Interviewer: What is the target, and where does the binder sit?

Designer: It is a DUF4116 domain-containing protein from Clostridiaceae, possibly just one domain of it. The site is mostly helical, with aromatic side chains among charged ones. All structures and binding changes here are computed, not measured.

Interviewer: The target sequence is: MDEFDVDQADNKEYVLNMIKKDGKLLDFASARLQDDEEVVMEAVKQNPISLEFASKRLKNNEKIVMESVSRVGWTACYASEKLRANREIMLSGLKIDGQILYYASKEIRDDKEAVLSAVTNKGLILKYASNRLRQDKEIVLAAIKQDKRAKEYIASEELKKDEDVQAILNPPQES

The starting minibinder, of 75 residues, is: MLKSLRDVTNLSEETSEEILEIVEKVIKEGGGKSVDDMWEEAMKQVEEKFGSDDEDVKVLFMAFFKKLAYEKFNQ

Computed backbone of the complex, before any changes:
């Protein structure tokens, strides 16, 4: 029963009932209801991807955006430019979707806490860390523990030869 | 899809449509490739055309790719 009655698009009670079942139906709500904090928060709680259909104003709402990004990190791409630069929001998303480091600012890509969270989640994202952090032993170890292919992005020849790094890449054979 | 994403980048409609076309083609023609492989192929094409340093291009590429991959593969 996912059919949305477009004649009811501005009826708040109707829309709230529909989005509790499928938050993406926010797409069909009136512009007024897409700018209603209660409606949009309910839609995002039902499905974080619903942030796409929020008004521009509410894509700049910290509580709504955090609710979305903390559960589905890549939805940060729907947030306003201001909130995509917000360190707390981006750190929250990086913990569960390291791939969002791909579009993070230079400052975040050089932030050890952020990059550590990112590569722990997705080791291959080491590719997008700053050159400094691609030479950081803790960062590199976390990345290759998650995905050995991250070795291609280590920016230090000495670190590539490091015994702890090699132990992960070429573990002793068991027999 | 384009209308909801104009709120979050400063890219032209023409550039936005070009990015979407690349993503759509790679996902449609994926032919058994993993989502990660399709990501790398699409990202490579976008970076070849628009460069690798434009934050708005990256944001829009991520949005298009994740949305389309999620709809097709629940990723």

That is our initial parent sequence. What happens when it receives K58V, K67E and Y70F together?

Designer: All three sit in binder helix 4. K58 lies against target Y102 and Y103, near the like charge of target R109. K67 forms a salt bridge with target E52, and Y70 touches target I49. Predicted binding is greatly reduced, and the binder cannot be placed reliably. Glutamate facing target E52 could cause repulsion, but no mutation can be blamed individually.

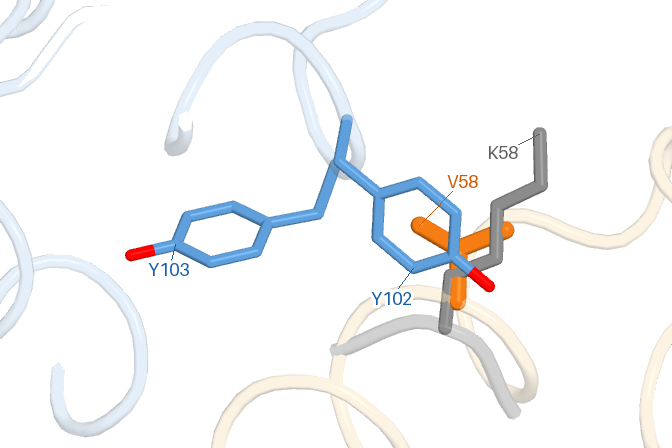
Binder K58V beside target Y102 and Y103, with the old side chain gray, the new one orange and target residues blue. Only one of the repeated predictions is pictured each time, with dashes for its possible hydrogen bonds; the text goes by what most predictions agree on, which may be fewer bonds.

Interviewer: What about D7N?

Designer: D7, in a binder loop, rests against target K56 and pairs with target K59. Predicted binding is essentially unchanged, so the parent sequence stays. Neutral asparagine only grazes those lysines, while binder L5 gains contact with target E52. This salt bridge seems dispensable.

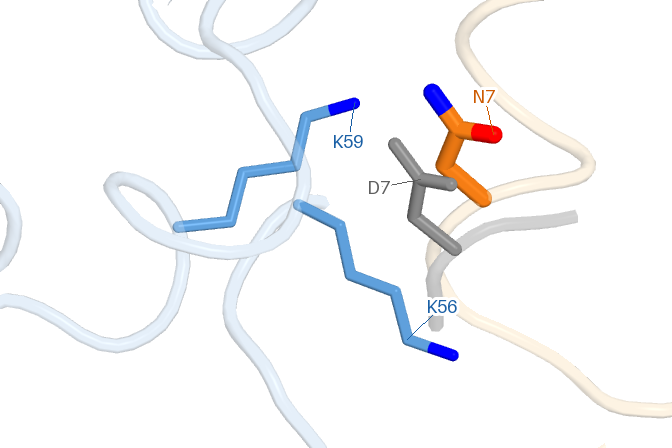
Binder D7N with target K56 and K59.

Interviewer: How does F61L fare?

Designer: F61, in helix 4, leans on target Y102. The design ranks about level and is not kept. Leucine reaches the same tyrosine, which also gains a hydrogen bond from binder E47. An aromatic ring appears unnecessary here.

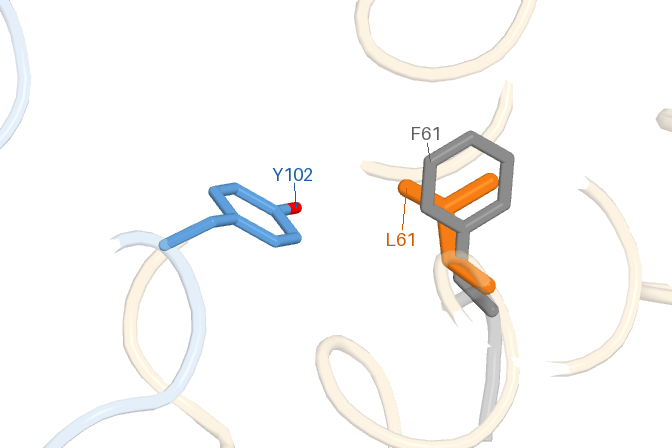
Binder F61L next to target Y102.

Interviewer: And K66L?

Designer: K66, also in helix 4, lies against target W74, forms a salt bridge with target D97 and hydrogen-bonds to target Q99. The mutation is expected to hurt. Leucine keeps only the tryptophan contact. Lysine probably suits this spot because its carbon chain covers the ring while its tip reaches polar partners.

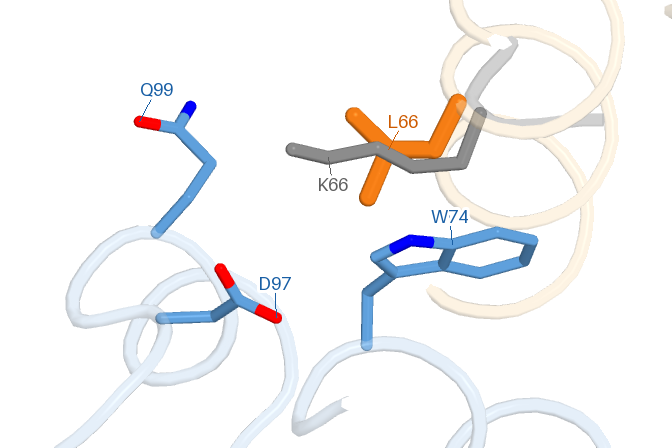
Binder K66L among target W74, D97 and Q99.

Interviewer: What does Y70F do alone?

Designer: It removes the hydroxyl from the ring touching target I49. Predicted binding is about the same, and the parent sequence stands. Phenylalanine makes no consistent target contact, suggesting that the original one contributes little.

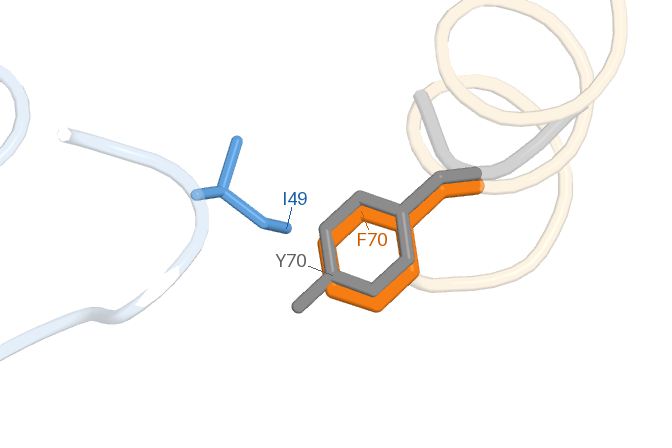
Binder Y70F near target I49.

Interviewer: What about K67I?

Designer: It replaces the lysine paired with target E52, and the design is a poorer predicted binder. Isoleucine touches target W74 instead. Losing the charge pair while introducing a branched, hydrophobic side chain may cost more than that contact returns.

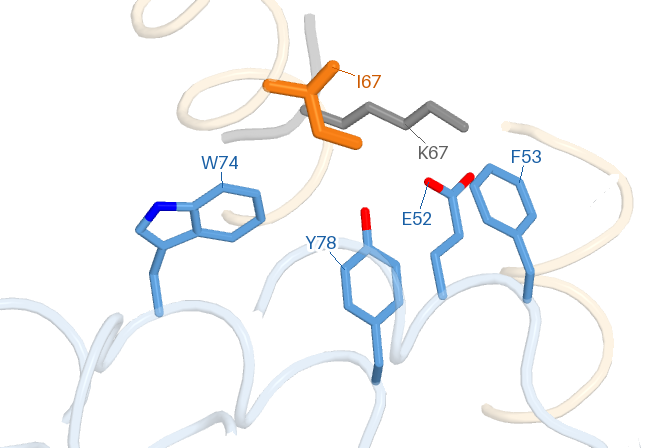
Binder K67I with target E52, F53, W74 and Y78.

Interviewer: How about W39F with K67S?

Designer: W39, in helix 3, covers target Q99 and Y102, and K67 pairs with target E52. Predicted binding is roughly unchanged, and neither mutation is kept. F39 retains only target Q99, S67 skims target W74 and Y78, and binder M43 gains target Y128. So this parent sequence can lose the salt bridge, perhaps because serine is small and polar or because the new contact compensates.

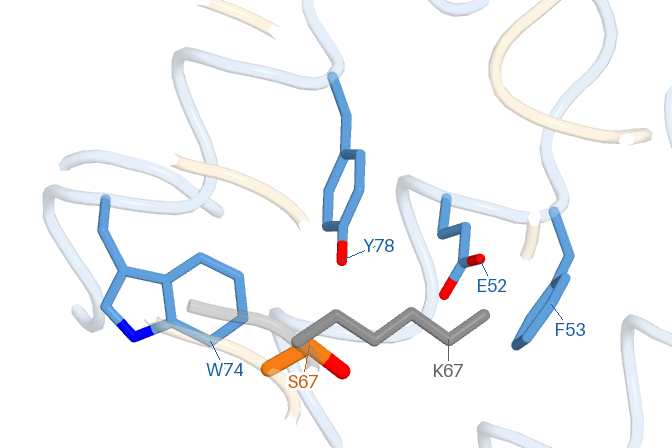
Binder K67S with target E52, F53, W74 and Y78.

Interviewer: What does L5M do?

Designer: L5, in helix 1, sits against target Y78. Predicted binding is improved, and M5 joins the parent sequence. Methionine touches the same tyrosine, so the contacts do not explain the gain. Its flexible, unbranched chain may fit the ring more closely.

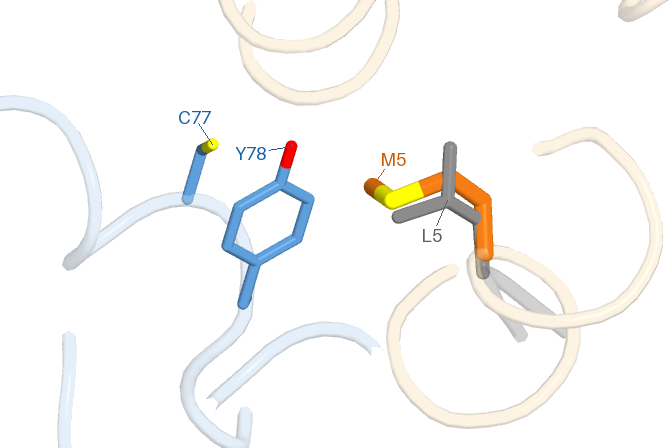
Binder L5M beside target C77 and Y78.

Interviewer: And K33M, M43V and M62V together?

Designer: K33 is in a loop with no stable target contact. M43, in helix 3, touches target Y102, and M62, in helix 4, meets target Q99, I100 and Y103. This design ranks higher and becomes the parent sequence. M33 still has no regular partner, V43 keeps target Y102, and V62 lies against target Y102 and Y103. Binder D37 gains a salt bridge with target R149, while binder E40 and K66 settle against target L124 and Q99, respectively. The shorter valines may let both helices sit closer, though the credit cannot be divided.

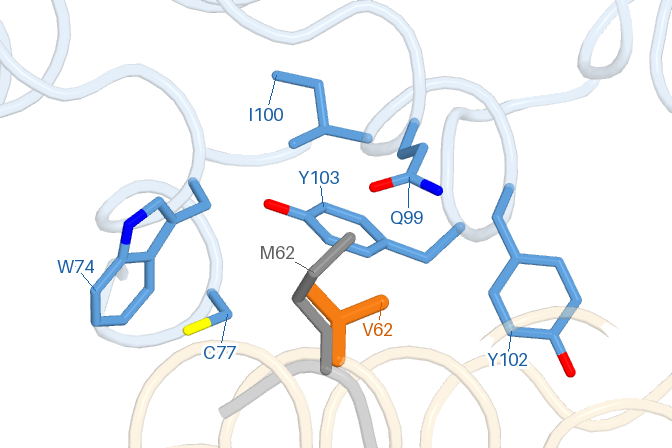
Binder M62V among target W74, C77, Q99, I100, Y102 and Y103.

Interviewer: What happens with E55V and Y70H?

Designer: E55, in helix 4, pairs with target R84 but lies near the negative target E81. Y70 touches target I49. The pair is predicted to improve binding, and both enter the parent sequence. V55 just brushes target Y103, and H70 keeps target I49. Relief of repulsion might outweigh the lost salt bridge, but neither mutation appears alone.

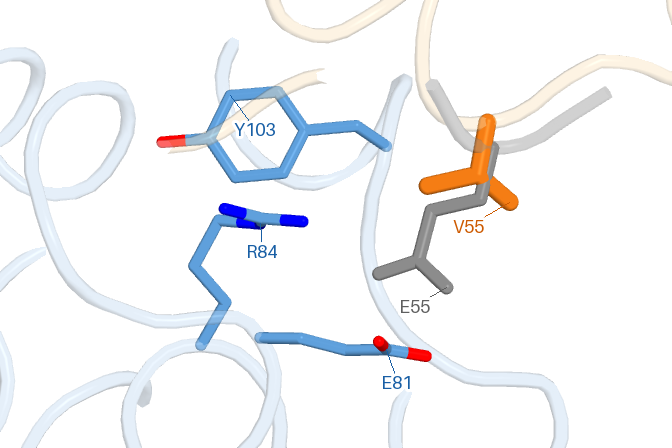
Binder E55V with target E81, R84 and Y103.

Interviewer: What do W39F and K67S do in this parent sequence?

Designer: W39 still covers target Q99 and Y102, and K67 still pairs with target E52. Now predicted binding is sharply reduced. F39 and S67 make the same limited contacts as before, but binder E40 also loses target L124, and binder E47 loses its salt bridge to target K127 and hydrogen bond to target Y128. Helix 3's contacts may now depend on one or both original residues. A tolerated change need not stay tolerated as the sequence around it changes.

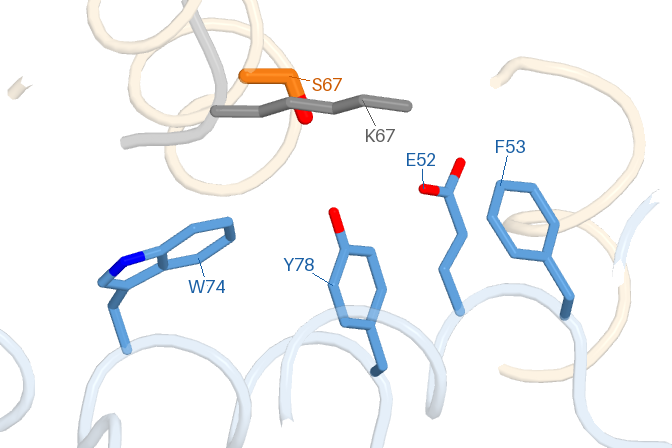
Binder K67S alongside target E52, F53, W74 and Y78.

Interviewer: How about W39Q, K66S and K67Y?

Designer: W39 and K67 have those same partners, and K66 engages target W74, D97 and Q99. The design ranks far lower. Q39 hydrogen-bonds to target Q99 and K122, S66 keeps target W74 and Q99, and Y67 meets target W74. Both lysine salt bridges disappear, binder E47 trades target K127 and Y128 for Y102, and binder H70 leaves target I49. The new hydrogen bonds probably cannot replace the lost charge pairs and tryptophan surface.

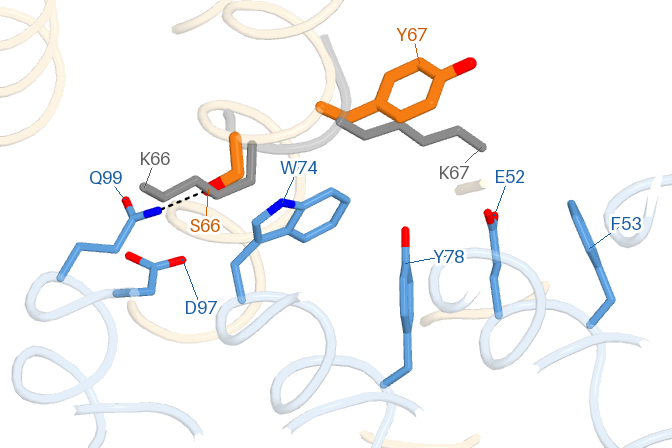
Binder K66S and K67Y with target E52, F53, W74, Y78, D97 and Q99.

Interviewer: What about V59A with F61G?

Designer: In helix 4, V59 nestles among target C77, R84 and Y103, and F61 touches target Y102. These mutations are expected to hurt badly. A59 keeps its partners, but G61 has none. Binder D37, E40 and E47 lose target R149, L124 and K127, respectively. Binder D56 gains a salt bridge with target R84, though it and binder K58 now lie near like charges. Smaller side chains bury less surface, and glycine may also loosen the helix.

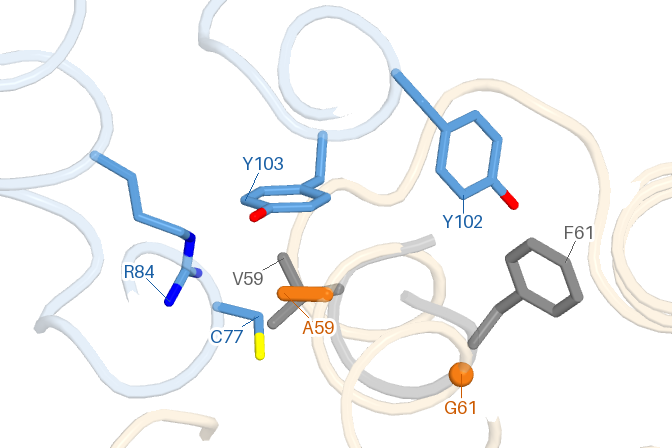
Binder V59A and F61G with target C77, R84, Y102 and Y103.

Interviewer: And V55Y with A63P?

Designer: V55 hardly reaches target Y103, and A63, in the same helix, touches target C77. This is a much poorer predicted binder. Yet Y55 now lies against target Y103, P63 meets target W74, C77 and Y78, and binder V62 and K67 add contacts. Binder H70 loses target I49, and binder K58 nears the positive target R109. Proline lacks the backbone hydrogen that a helix uses for bonding, so distortion could outweigh the added contacts, although Y55 may share the blame.

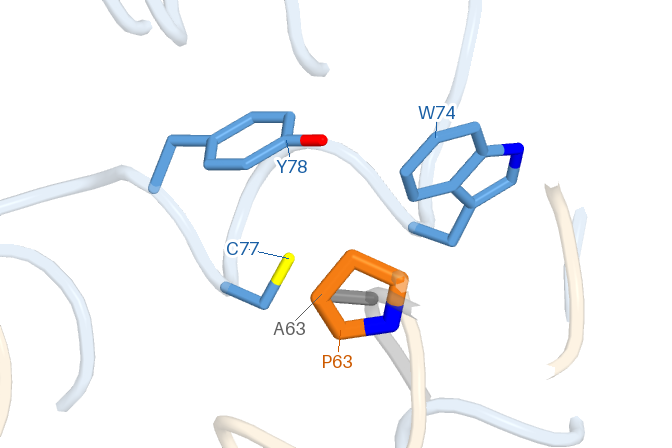
Binder A63P beside target W74, C77 and Y78.

Interviewer: What do D36L, V43A and H70N do?

Designer: D36, in helix 3, forms a salt bridge with target K122, V43 touches target Y102, and H70 touches target I49. The combination is predicted to impair binding severely. All those contacts go: L36 only grazes target R149, A43 has no consistent partner, and N70 skims target W74. Binder V8 also loses its backbone hydrogen bond to target R84. Losses across both helices probably add up.

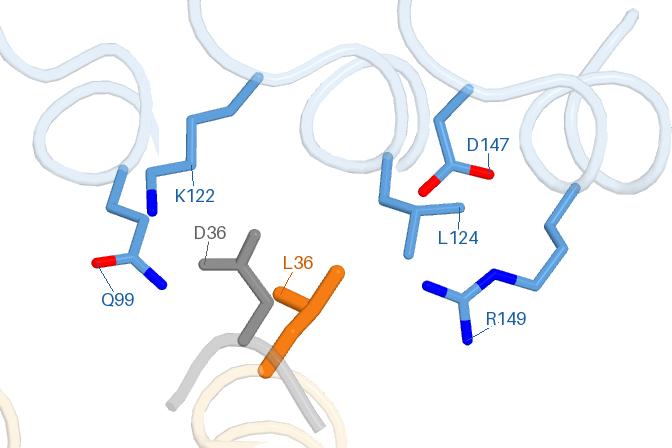
Binder D36L with target Q99, K122, L124, D147 and R149.

Interviewer: Which design is best overall?

Designer: The one carrying L5M, K33M, M43V, E55V, M62V and Y70H. It ranks far higher than the start, with a confidently predicted interface. Its sequence is: MLKSMRDVTNLSEETSEEILEIVEKVIKEGGGMSVDDMWEEAVKQVEEKFGSDDVDVKVLFVAFFKKLAHEKFNQ

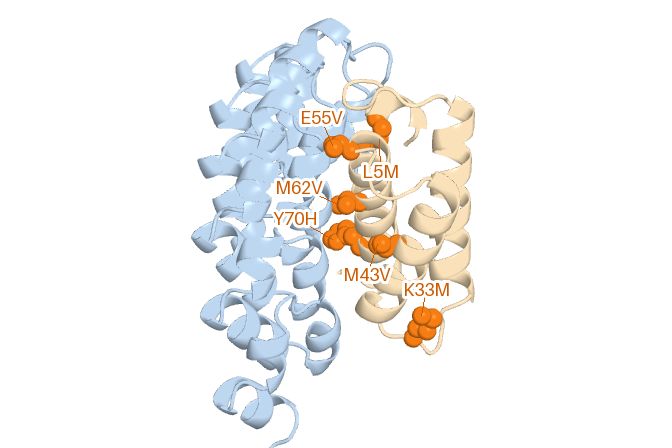
The whole final complex, with the target pale blue, the binder pale orange and side chains that differ from the start as orange spheres.

Interviewer: So what does this target want from a binder?

Designer: The predictions favor hydrophobic side chains from helices 3 and 4 over the target's C77, Y102 and Y103. On the binder, that means tryptophan at 39, compact valines at 43, 59 and 62, alanine at 63, and phenylalanine at 61, where leucine also serves in the starting sequence. Methionine at binder position 5, against target Y78, is the only gain traced to a single mutation. Valine at 55 and histidine at 70 are favored as a pair.

Around that core, they favor complementary charges: binder K66 and K67 facing target D97 and E52, and binder D36, D37 and E47 facing target K122, R149 and K127. The charge on binder D7 seems optional, at least at the start. They disfavor leucine at 66 and isoleucine at 67. Judging only from combined mutations, they also disfavor glycine or proline within helix 4, an acid facing target E52, and stripping several core contacts or charge pairs at once.